The target is a LysR family transcriptional regulator from Hyphomicrobiales, or possibly one domain of it. The binder is a 116-residue nanobody, numbered sequentially along its chain.

Target sequence: MIETGKQLSRTIEIDDARAISFMGPELRVYSTPSILSDIEFACRDLLLTMLDEGMDSVGSHVALEHVGAAKLGQRAGVVVAVTEANKRRITFSASVTCGGRAIANASHVRTIVSVADLKARIGQL

Starting nanobody: QVQLQESGGGLVQAGGSLRLSCVASGRFDDDVYLVWFRQAPGKERKFVAAINHNNILEAESVKGRFTISRDNAKNTVHLQMNSLKPEDTAVYYCHSLDRQYNERYWGKGTQVTVSS

Co-folded model of the target and the binder:
């Protein structure tokens, strides 16, 4: 059973793959897609620690507000928390900061699934 | 491949304490969680507590009574169990979770029995 209020934090180094390149070398900032990816994996990882073998989760909703910039080489703090748990449907809040500045806020929804059941459904596509 | 060995289980009276330990044969990096689950007779295995570099997670049923800690130099995780209740009677399993690959390695378990 997943309980509301459970939280996971991690520090992300903004590496070359996470920073945009398309505005030149002076504007290598943490990309919106990478922020989303880091949030999603933090939410999945929080669930995985509490789930037994054979279980995982899939995402179904995200709303992300990218409100600040962080540069290549800086370290971002990602905090995710369970805000609602309705059996297998789990809602998260997320915040991303760098040096005390807000970088992003998000909500995210994941559904807990049996990996075996998901394989069977995917195999029918 | 990680091998895990639990120790510290036993019989204890309600209100008592036990300290479980789990020694692992591999390195613990930032991507690996060390997790305690427990399974009471006839019940599903349930999450108790987990720890990595930055995070501690505890089930509400044990919060304030159980404390998970990690000794990276000895590749050991501990579960300090205080104020034990008969409901805490279970086999306690240590496992490691490599989240990158969703790979789990389990110990054999250690029995904790709390008498009234």
């Amino acid at each position: 059973m997943i309980e509301t209020g459970k939280q996971l934090s991690r520090t992300i180094e903004i590496d070359d793959a996470r920073a945009i390149s398309f505005m030149g070398p002076e504007l290598r900032v943490y990309s919106t897609p990478s922020i989303l990816s880091d949030i999603e994996f933090a939410c999945r990882d929080l669930l995985l620690t509490m789930l037994d073998e054979g279980m995982d989760s899939v995402g179904s909703h995200v709303a992300l507000e990218h409100v600040g910039a962080a540069k290549l080489g800086q370290r971002a703090g990602v905090v995710v928390a369970v805000t609602e748990a309705n059996k297998r449907r789990i809602t998260f809040s997320a915040s991303v900061t760098c040096g005390g500045r807000a970088i992003a806020n998000a909500s995210h929804v994941r559904t807990i699934v049996s990996v075996a059941d998901l394989k069977a459904r995917i195999g029918q596509l | 491949q990680v091998q895990l060995q639990e120790s510290g289980g036993g019989l204890v009276q309600a209100g008592g304490s036990l300290r479980l330990s789990c020694v692992a044969s591999g390195r613990f990096d930032d991507d690996v969680y060390l997790v305690w689950f427990r399974q009471a007779p006839g019940k599903e295995r349930k999450f108790v507590a987990a720890i990595n570099h930055n995070n501690i997670l505890e089930a509400e049923s044990v919060k304030g009574r159980f404390t998970i800690s990690r000794d990276n130099a000895k590749n050991t995780v501990h579960l300090q169990m205080n104020s034990l209740k008969p409901e805490d009677t279970a086999v306690y399993y240590c496992h490691s979770l490599d989240r990158q690959y969703n790979e789990r390695y389990w110990g054999k378990g250690t029995q904790v029995t709390v008498s009234s």

The site on the target combines a helical stretch from Asp45 to Met50, the loop from Leu51 to Glu53, and an N-terminal segment running from Glu3 into the strand from Lys6 to Arg10. All structures and effects here are computed, with outcomes drawn from how a model rates each predicted interface. Each mutant is compared with the parent, the best design so far, and all substitutions are in the binder.

What does p.Glu58Tyr + p.Arg99Phe do, placing aromatic rings in CDR2 and CDR3?

Prediction: The mutant ranks far worse and cannot be placed reliably on the target. In the parent, Glu58 hydrogen-bonds through its backbone to target Lys6, while Arg99 forms a salt bridge with target Asp45. Phenylalanine cannot supply that charge, a plausible cost, though either substitution could be responsible.

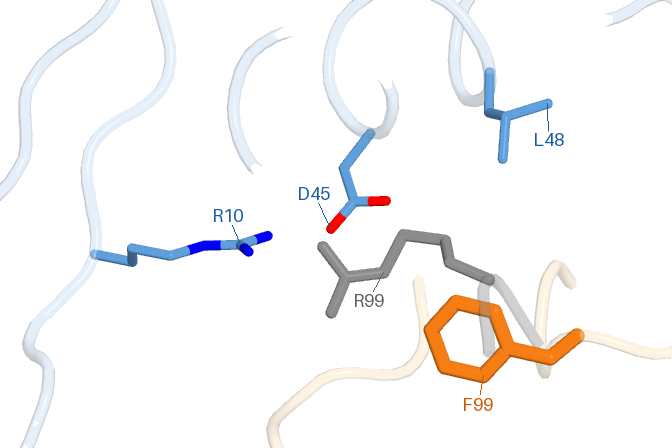
The p.Arg99Phe substitution is overlaid on the parent's pose by target Arg10, Asp45 and Leu48, with the old side chain gray, the new one orange and target residues blue. Throughout, dashed lines are the polar contacts of just the one model drawn; only those that persist from model to model count as bonds in the text.

How does the smaller side chain of p.Leu97Ala fare in CDR3?

Prediction: The predicted effect is strongly negative. Leu97 rests against Leu48 and Thr49 on the target helix, and with alanine no dependable complex emerges. A methyl group is probably too short to cover this surface.

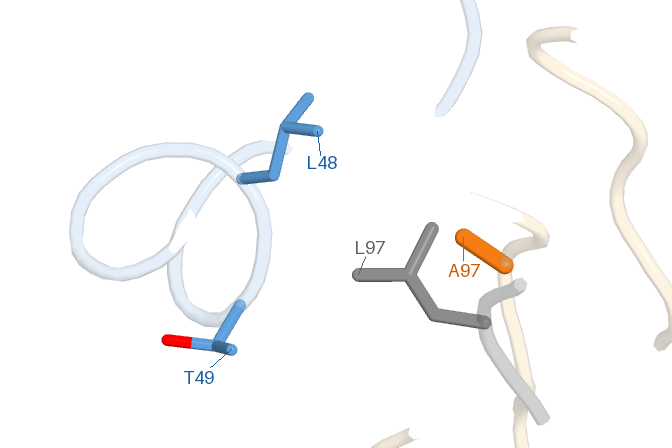
The p.Leu97Ala substitution is overlaid on the parent's pose by target Leu48 and Thr49.

What follows from p.Leu97Phe + p.Gln100Arg, both in CDR3?

Prediction: This mutant is predicted to bind better and becomes the parent. Phe97 lies against target Leu48, where leucine touched both Leu48 and Thr49. Position 100 has no consistent contact before or after. Elsewhere, binder Tyr33 now reaches target Leu8 and binder Trp106 meets target Asp52. Binder Phe47 loses target Thr49, and the hydrogen bonds from binder Arg99 and Asn102 to target Arg44 and Asp56, respectively, disappear. A broad ring may suit the nonpolar Leu48, but the gain belongs to the two substitutions together.

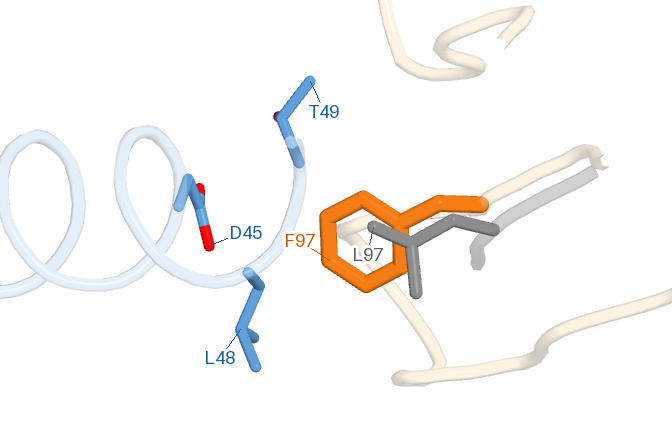
The p.Leu97Phe substitution is shown with target Asp45, Leu48 and Thr49.

What happens with p.Asn55Trp in CDR2?

Prediction: It ranks far worse, with no trustworthy binding mode. Asn55 sits against target Leu8 and hydrogen-bonds to target Ser9, including its backbone. A small amide can both donate and accept hydrogen bonds beside a strand, and the bulky indole probably cannot reproduce that fit.

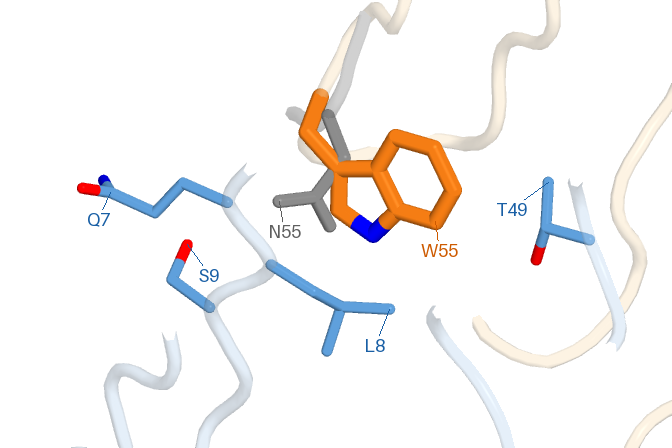
The p.Asn55Trp substitution is overlaid on the parent's pose by target Gln7, Leu8, Ser9 and Thr49.

How does CDR1 respond to p.Tyr33His + p.Val35Thr?

Prediction: The mutant is predicted to bind much worse, and its placement is uncertain. Tyr33 spans target Leu8 and Thr49, while Val35 only grazes Thr49. Histidine is smaller and more polar than tyrosine, and threonine swaps a methyl for a hydroxyl. Either may weaken a largely nonpolar contact.

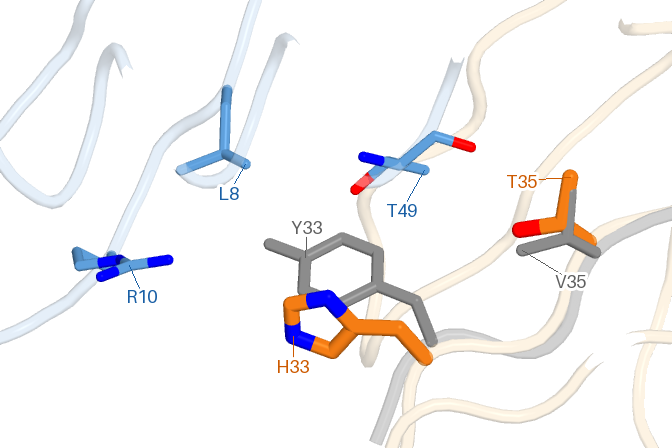
The p.Tyr33His and p.Val35Thr substitutions are overlaid on the parent's pose by target Leu8, Arg10 and Thr49.

What is the effect of p.Phe97Tyr + p.Arg104Phe in CDR3?

Prediction: A large negative effect is predicted, and the model settles on no convincing complex. Tyrosine adds a hydroxyl to the ring that meets target Leu48. Arg104 lies against target Glu53 and hydrogen-bonds to the backbone of target Leu48 and Leu51, which a phenyl ring cannot do. The pair leaves the effect of Tyr97 alone unknown.

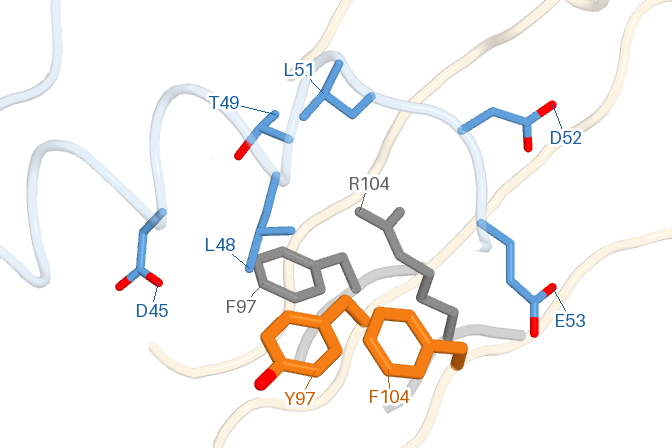
The p.Phe97Tyr and p.Arg104Phe substitutions are overlaid on the parent's pose by target Asp45, Leu48, Thr49 and Leu51 to Glu53.

Where does p.Phe97Pro + p.Arg99Lys leave the design?

Prediction: It ranks much worse and lacks a reliable orientation. Proline removes the ring from target Leu48 and constrains the CDR3 backbone. Lysine keeps the charge that Arg99 offers to target Asp45, but changes its shape and reach. Either could unsettle the loop.

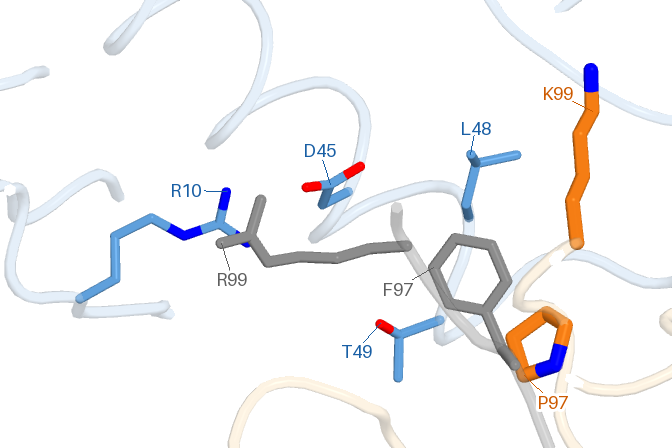
The p.Phe97Pro and p.Arg99Lys substitutions are overlaid on the parent's pose by target Arg10, Asp45, Leu48 and Thr49.

What comes of removing a CDR1 hydroxyl with p.Tyr33Phe?

Prediction: The mutant ranks better and is the new parent, also carrying Phe97 and Arg100. Phe33 touches target Leu8 and Thr49 just as tyrosine did, while binder Trp106 loses its contact with target Asp52. The contacts alone do not explain the gain. Tyrosine's hydroxyl had no hydrogen bond to the target, so removing it may avoid the cost of burying an unpaired polar group.

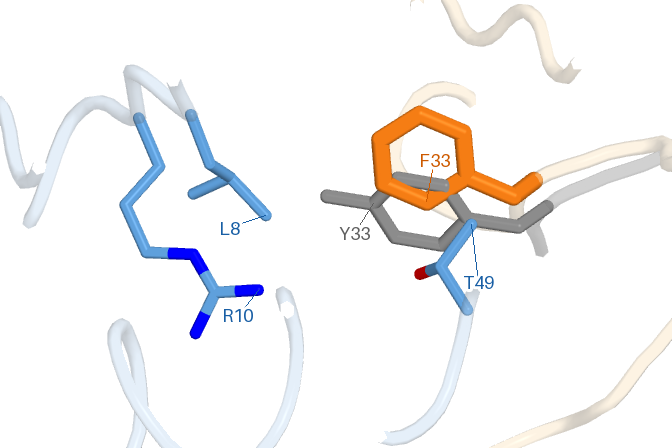
The p.Tyr33Phe substitution is shown with target Leu8, Arg10 and Thr49.

How does p.Asn55Trp behave in this parent?

Prediction: Again it is predicted to bind far worse, with no credible docking. Asn55 still contacts target Leu8 and hydrogen-bonds to Ser9, and the change at binder position 33 seems to make tryptophan no easier to accommodate.

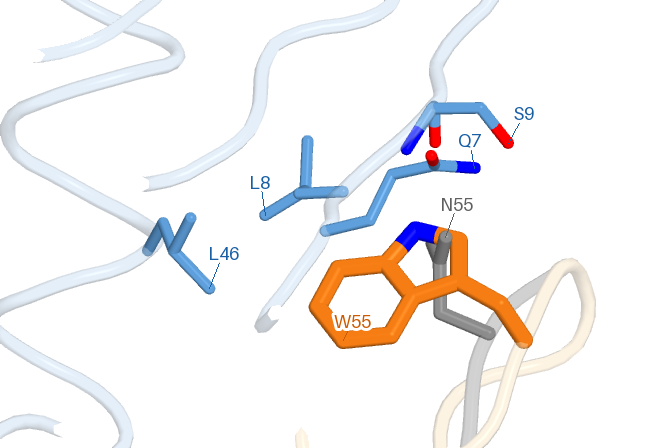
The p.Asn55Trp substitution is overlaid on the parent's pose by target Gln7, Leu8, Ser9 and Leu46.

What does exchanging one basic residue for another, p.Arg104Lys, do?

Prediction: The predicted effect is large and negative, leaving the arrangement of the complex in doubt. In this parent, Arg104's consistent contact is packing against target Glu53. Since lysine retains the charge, the flat guanidinium group or its longer reach probably matters.

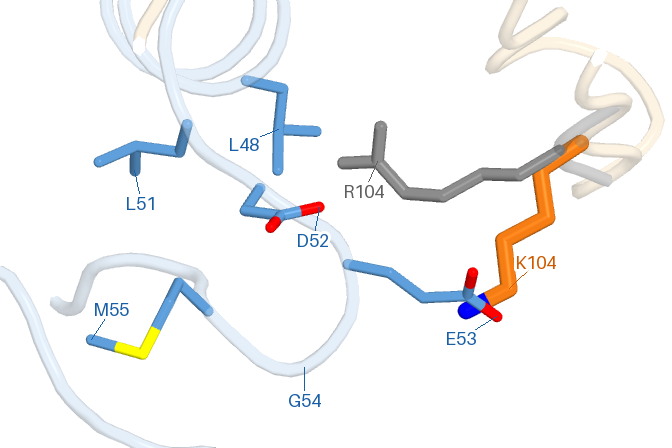
The p.Arg104Lys substitution is overlaid on the parent's pose by target Leu48 and Leu51 to Met55.

What about reversing a CDR3 charge with p.Arg99Glu?

Prediction: This mutant ranks far worse, and the nanobody adopts a different pose. Arg99 pairs with target Asp45 despite lying near the like-charged target Arg10. Glu99 loses that salt bridge and merely brushes target Gln7. Repulsion from Asp45 likely outweighs any attraction to Arg10.

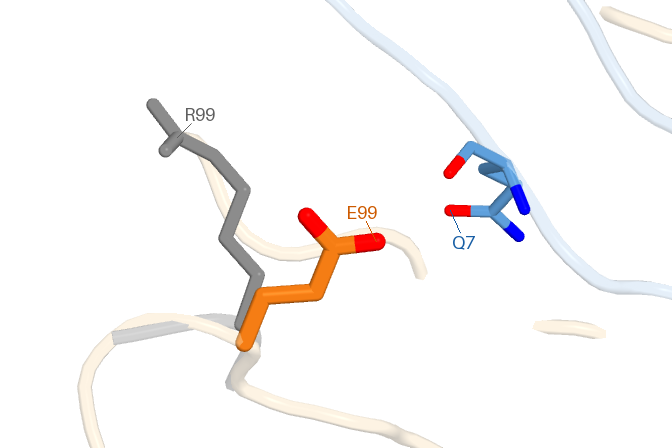
The p.Arg99Glu substitution is shown by target Gln7, with the parent overlaid on the mutant's pose.

How does p.Ala59His + p.Arg104Gln fare, altering CDR2 and CDR3?

Prediction: Much worse binding is predicted, and no well-defined complex forms. Ala59 lightly touches target Glu3 and Lys6, where histidine might be crowded. Glutamine removes the guanidinium beside target Glu53. That loss may suffice, given the lysine result, so little can be said of His59.

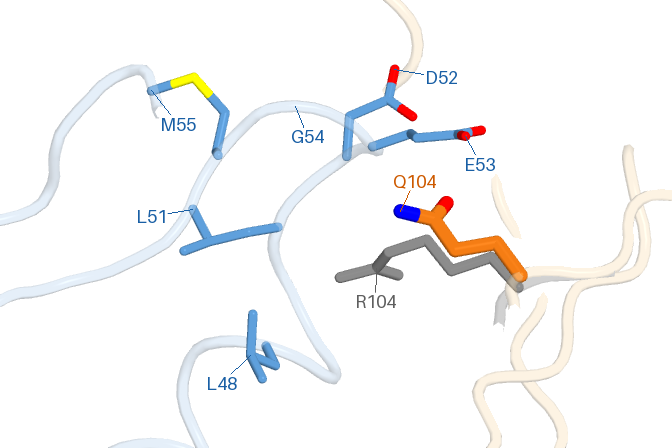
The p.Arg104Gln substitution is overlaid on the parent's pose by target Leu48 and Leu51 to Met55.

What does an imidazole ring do in p.Arg104His?

Prediction: The mutant ranks far worse and has no dependable position on the target. Histidine is flat, like arginine's tip, but shorter and mostly neutral, so it probably cannot replace arginine alongside target Glu53.

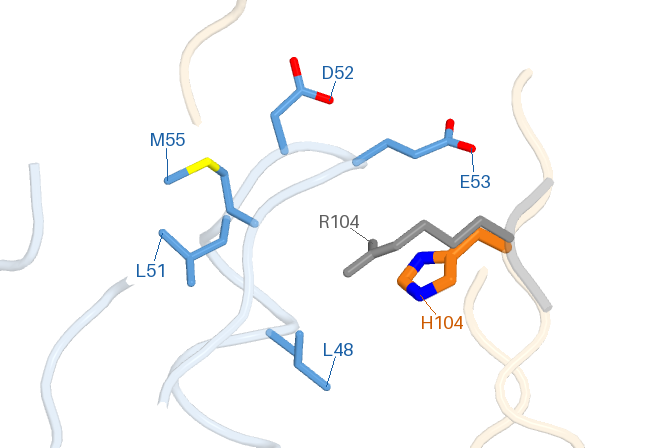
The p.Arg104His substitution is overlaid on the parent's pose by target Leu48, Leu51, Asp52, Glu53 and Met55.

What happens when p.Arg99Phe is made alone?

Prediction: Its predicted effect is sharply negative, with the binding mode unresolved. A phenyl ring offers no salt bridge to target Asp45 and seems ill suited to the charged surroundings of Asp45 and Arg10. This substitution could by itself account for the earlier result with p.Glu58Tyr + p.Arg99Phe.

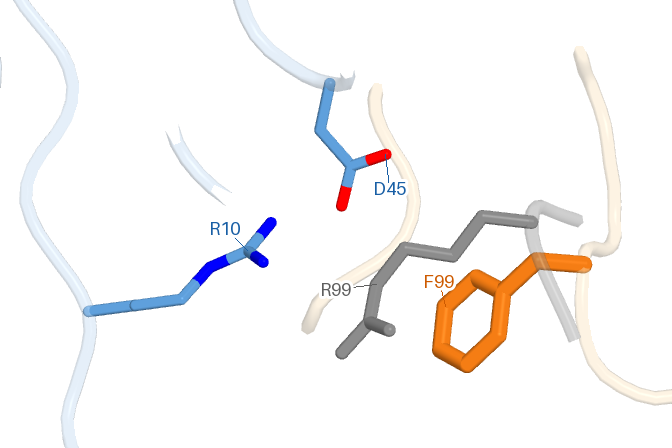
The p.Arg99Phe substitution is overlaid on the parent's pose by target Arg10 and Asp45.

What follows when p.Glu58Phe + p.Asp98Phe replaces acidic residues in CDR2 and CDR3?

Prediction: It is predicted to bind far worse, and the model cannot orient it with confidence. Glu58 bonds to target Lys6 through its backbone, which phenylalanine could in principle also do, and Asp98 has no lasting target contact. The contacts therefore give no clear explanation, though altered loop shapes are possible.

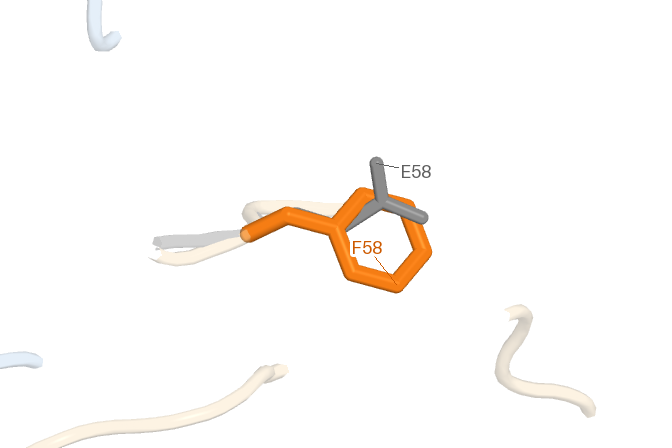
The p.Glu58Phe substitution is overlaid on the parent's pose, with no target residue near enough to draw.

How does the combination p.Asn55Trp + p.Tyr101Arg perform?

Prediction: The combination ranks much worse, without a reliable complex. Tyr101 in CDR3 makes no consistent target contact, while Trp55 again removes the amide beside target Ser9. Arg101 does not offset that change, and its own effect is unknown.

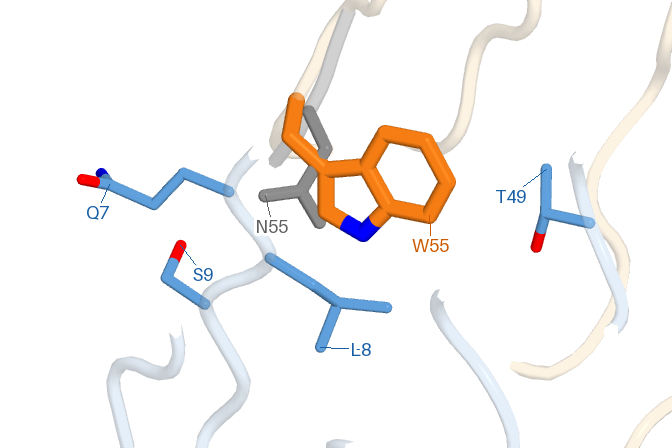
The p.Asn55Trp substitution is overlaid on the parent's pose by target Gln7, Leu8, Ser9 and Thr49.

What is the result of p.Arg99Lys by itself?

Prediction: The predicted effect is strongly negative. The nanobody takes up another pose, in which Lys99 has no stable target contact and the salt bridge to target Asp45 is gone. Positive charge alone appears insufficient, perhaps because arginine can engage a carboxylate through a broader hydrogen-bonding edge.

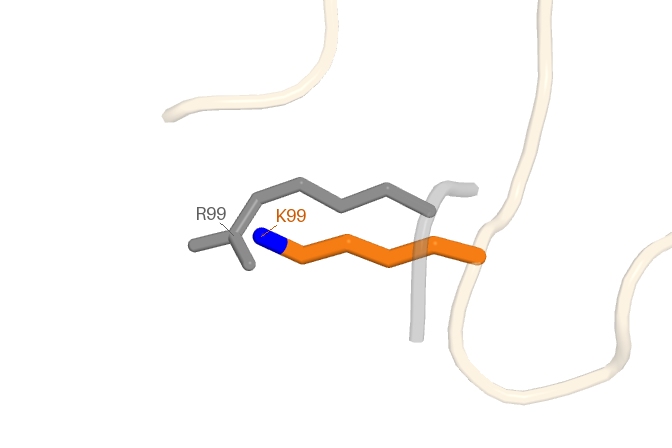
The p.Arg99Lys substitution is shown with the parent overlaid on the mutant's pose and no target residue near enough to draw.

What does p.Val35His do in CDR1?

Prediction: It ranks far worse, with no convincing placement. Val35 only skims target Thr49, so lost contact explains little. The larger, polar ring may crowd the helix or disturb neighboring binder side chains.

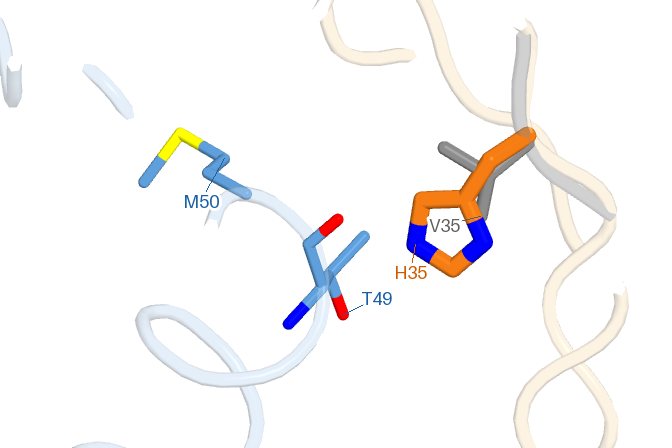
The p.Val35His substitution is overlaid on the parent's pose by target Thr49 and Met50.

The best design overall is p.Tyr33Phe + p.Leu97Phe + p.Gln100Arg. It ranks better than the starting nanobody, and its interface is predicted with confidence.

Final sequence: QVQLQESGGGLVQAGGSLRLSCVASGRFDDDVFLVWFRQAPGKERKFVAAINHNNILEAESVKGRFTISRDNAKNTVHLQMNSLKPEDTAVYYCHSFDRRYNERYWGKGTQVTVSS

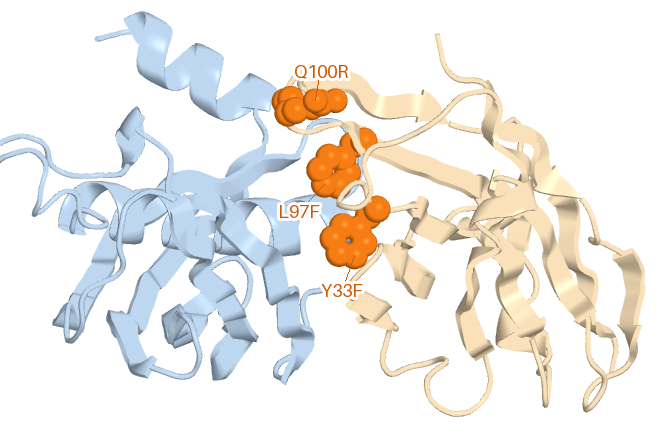
The whole final complex shows the target in pale blue, the binder in pale orange and the side chains that differ from the start as orange spheres.

Against this target, the predictions favor a nonpolar center with closely matched polar groups around it. Binder Phe33 spans target Leu8 and Thr49 and is preferred to tyrosine. Position 97 appears to need a sizable hydrophobic side chain against target Leu48, although phenylalanine's advantage was seen only together with Arg100. At the edges, the predictions favor Asn55 for hydrogen bonding to target Ser9, Arg99 for the salt bridge to target Asp45, and Arg104 beside target Glu53.

Other modelled contacts were never varied. Binder Phe37, Phe47 and Leu57 cover the target helix and adjoining loop, binder Arg45 and Glu60 form salt bridges with target Asp52 and Lys6, respectively, and binder Trp106 hydrogen-bonds to target Glu53.

The predictions argue against shrinking position 97 to alanine, putting tryptophan at 55 or histidine at 35, and replacing Arg99 or Arg104, even with lysine. Aromatic residues at 58 fared poorly only alongside other substitutions, so the case against them is weaker.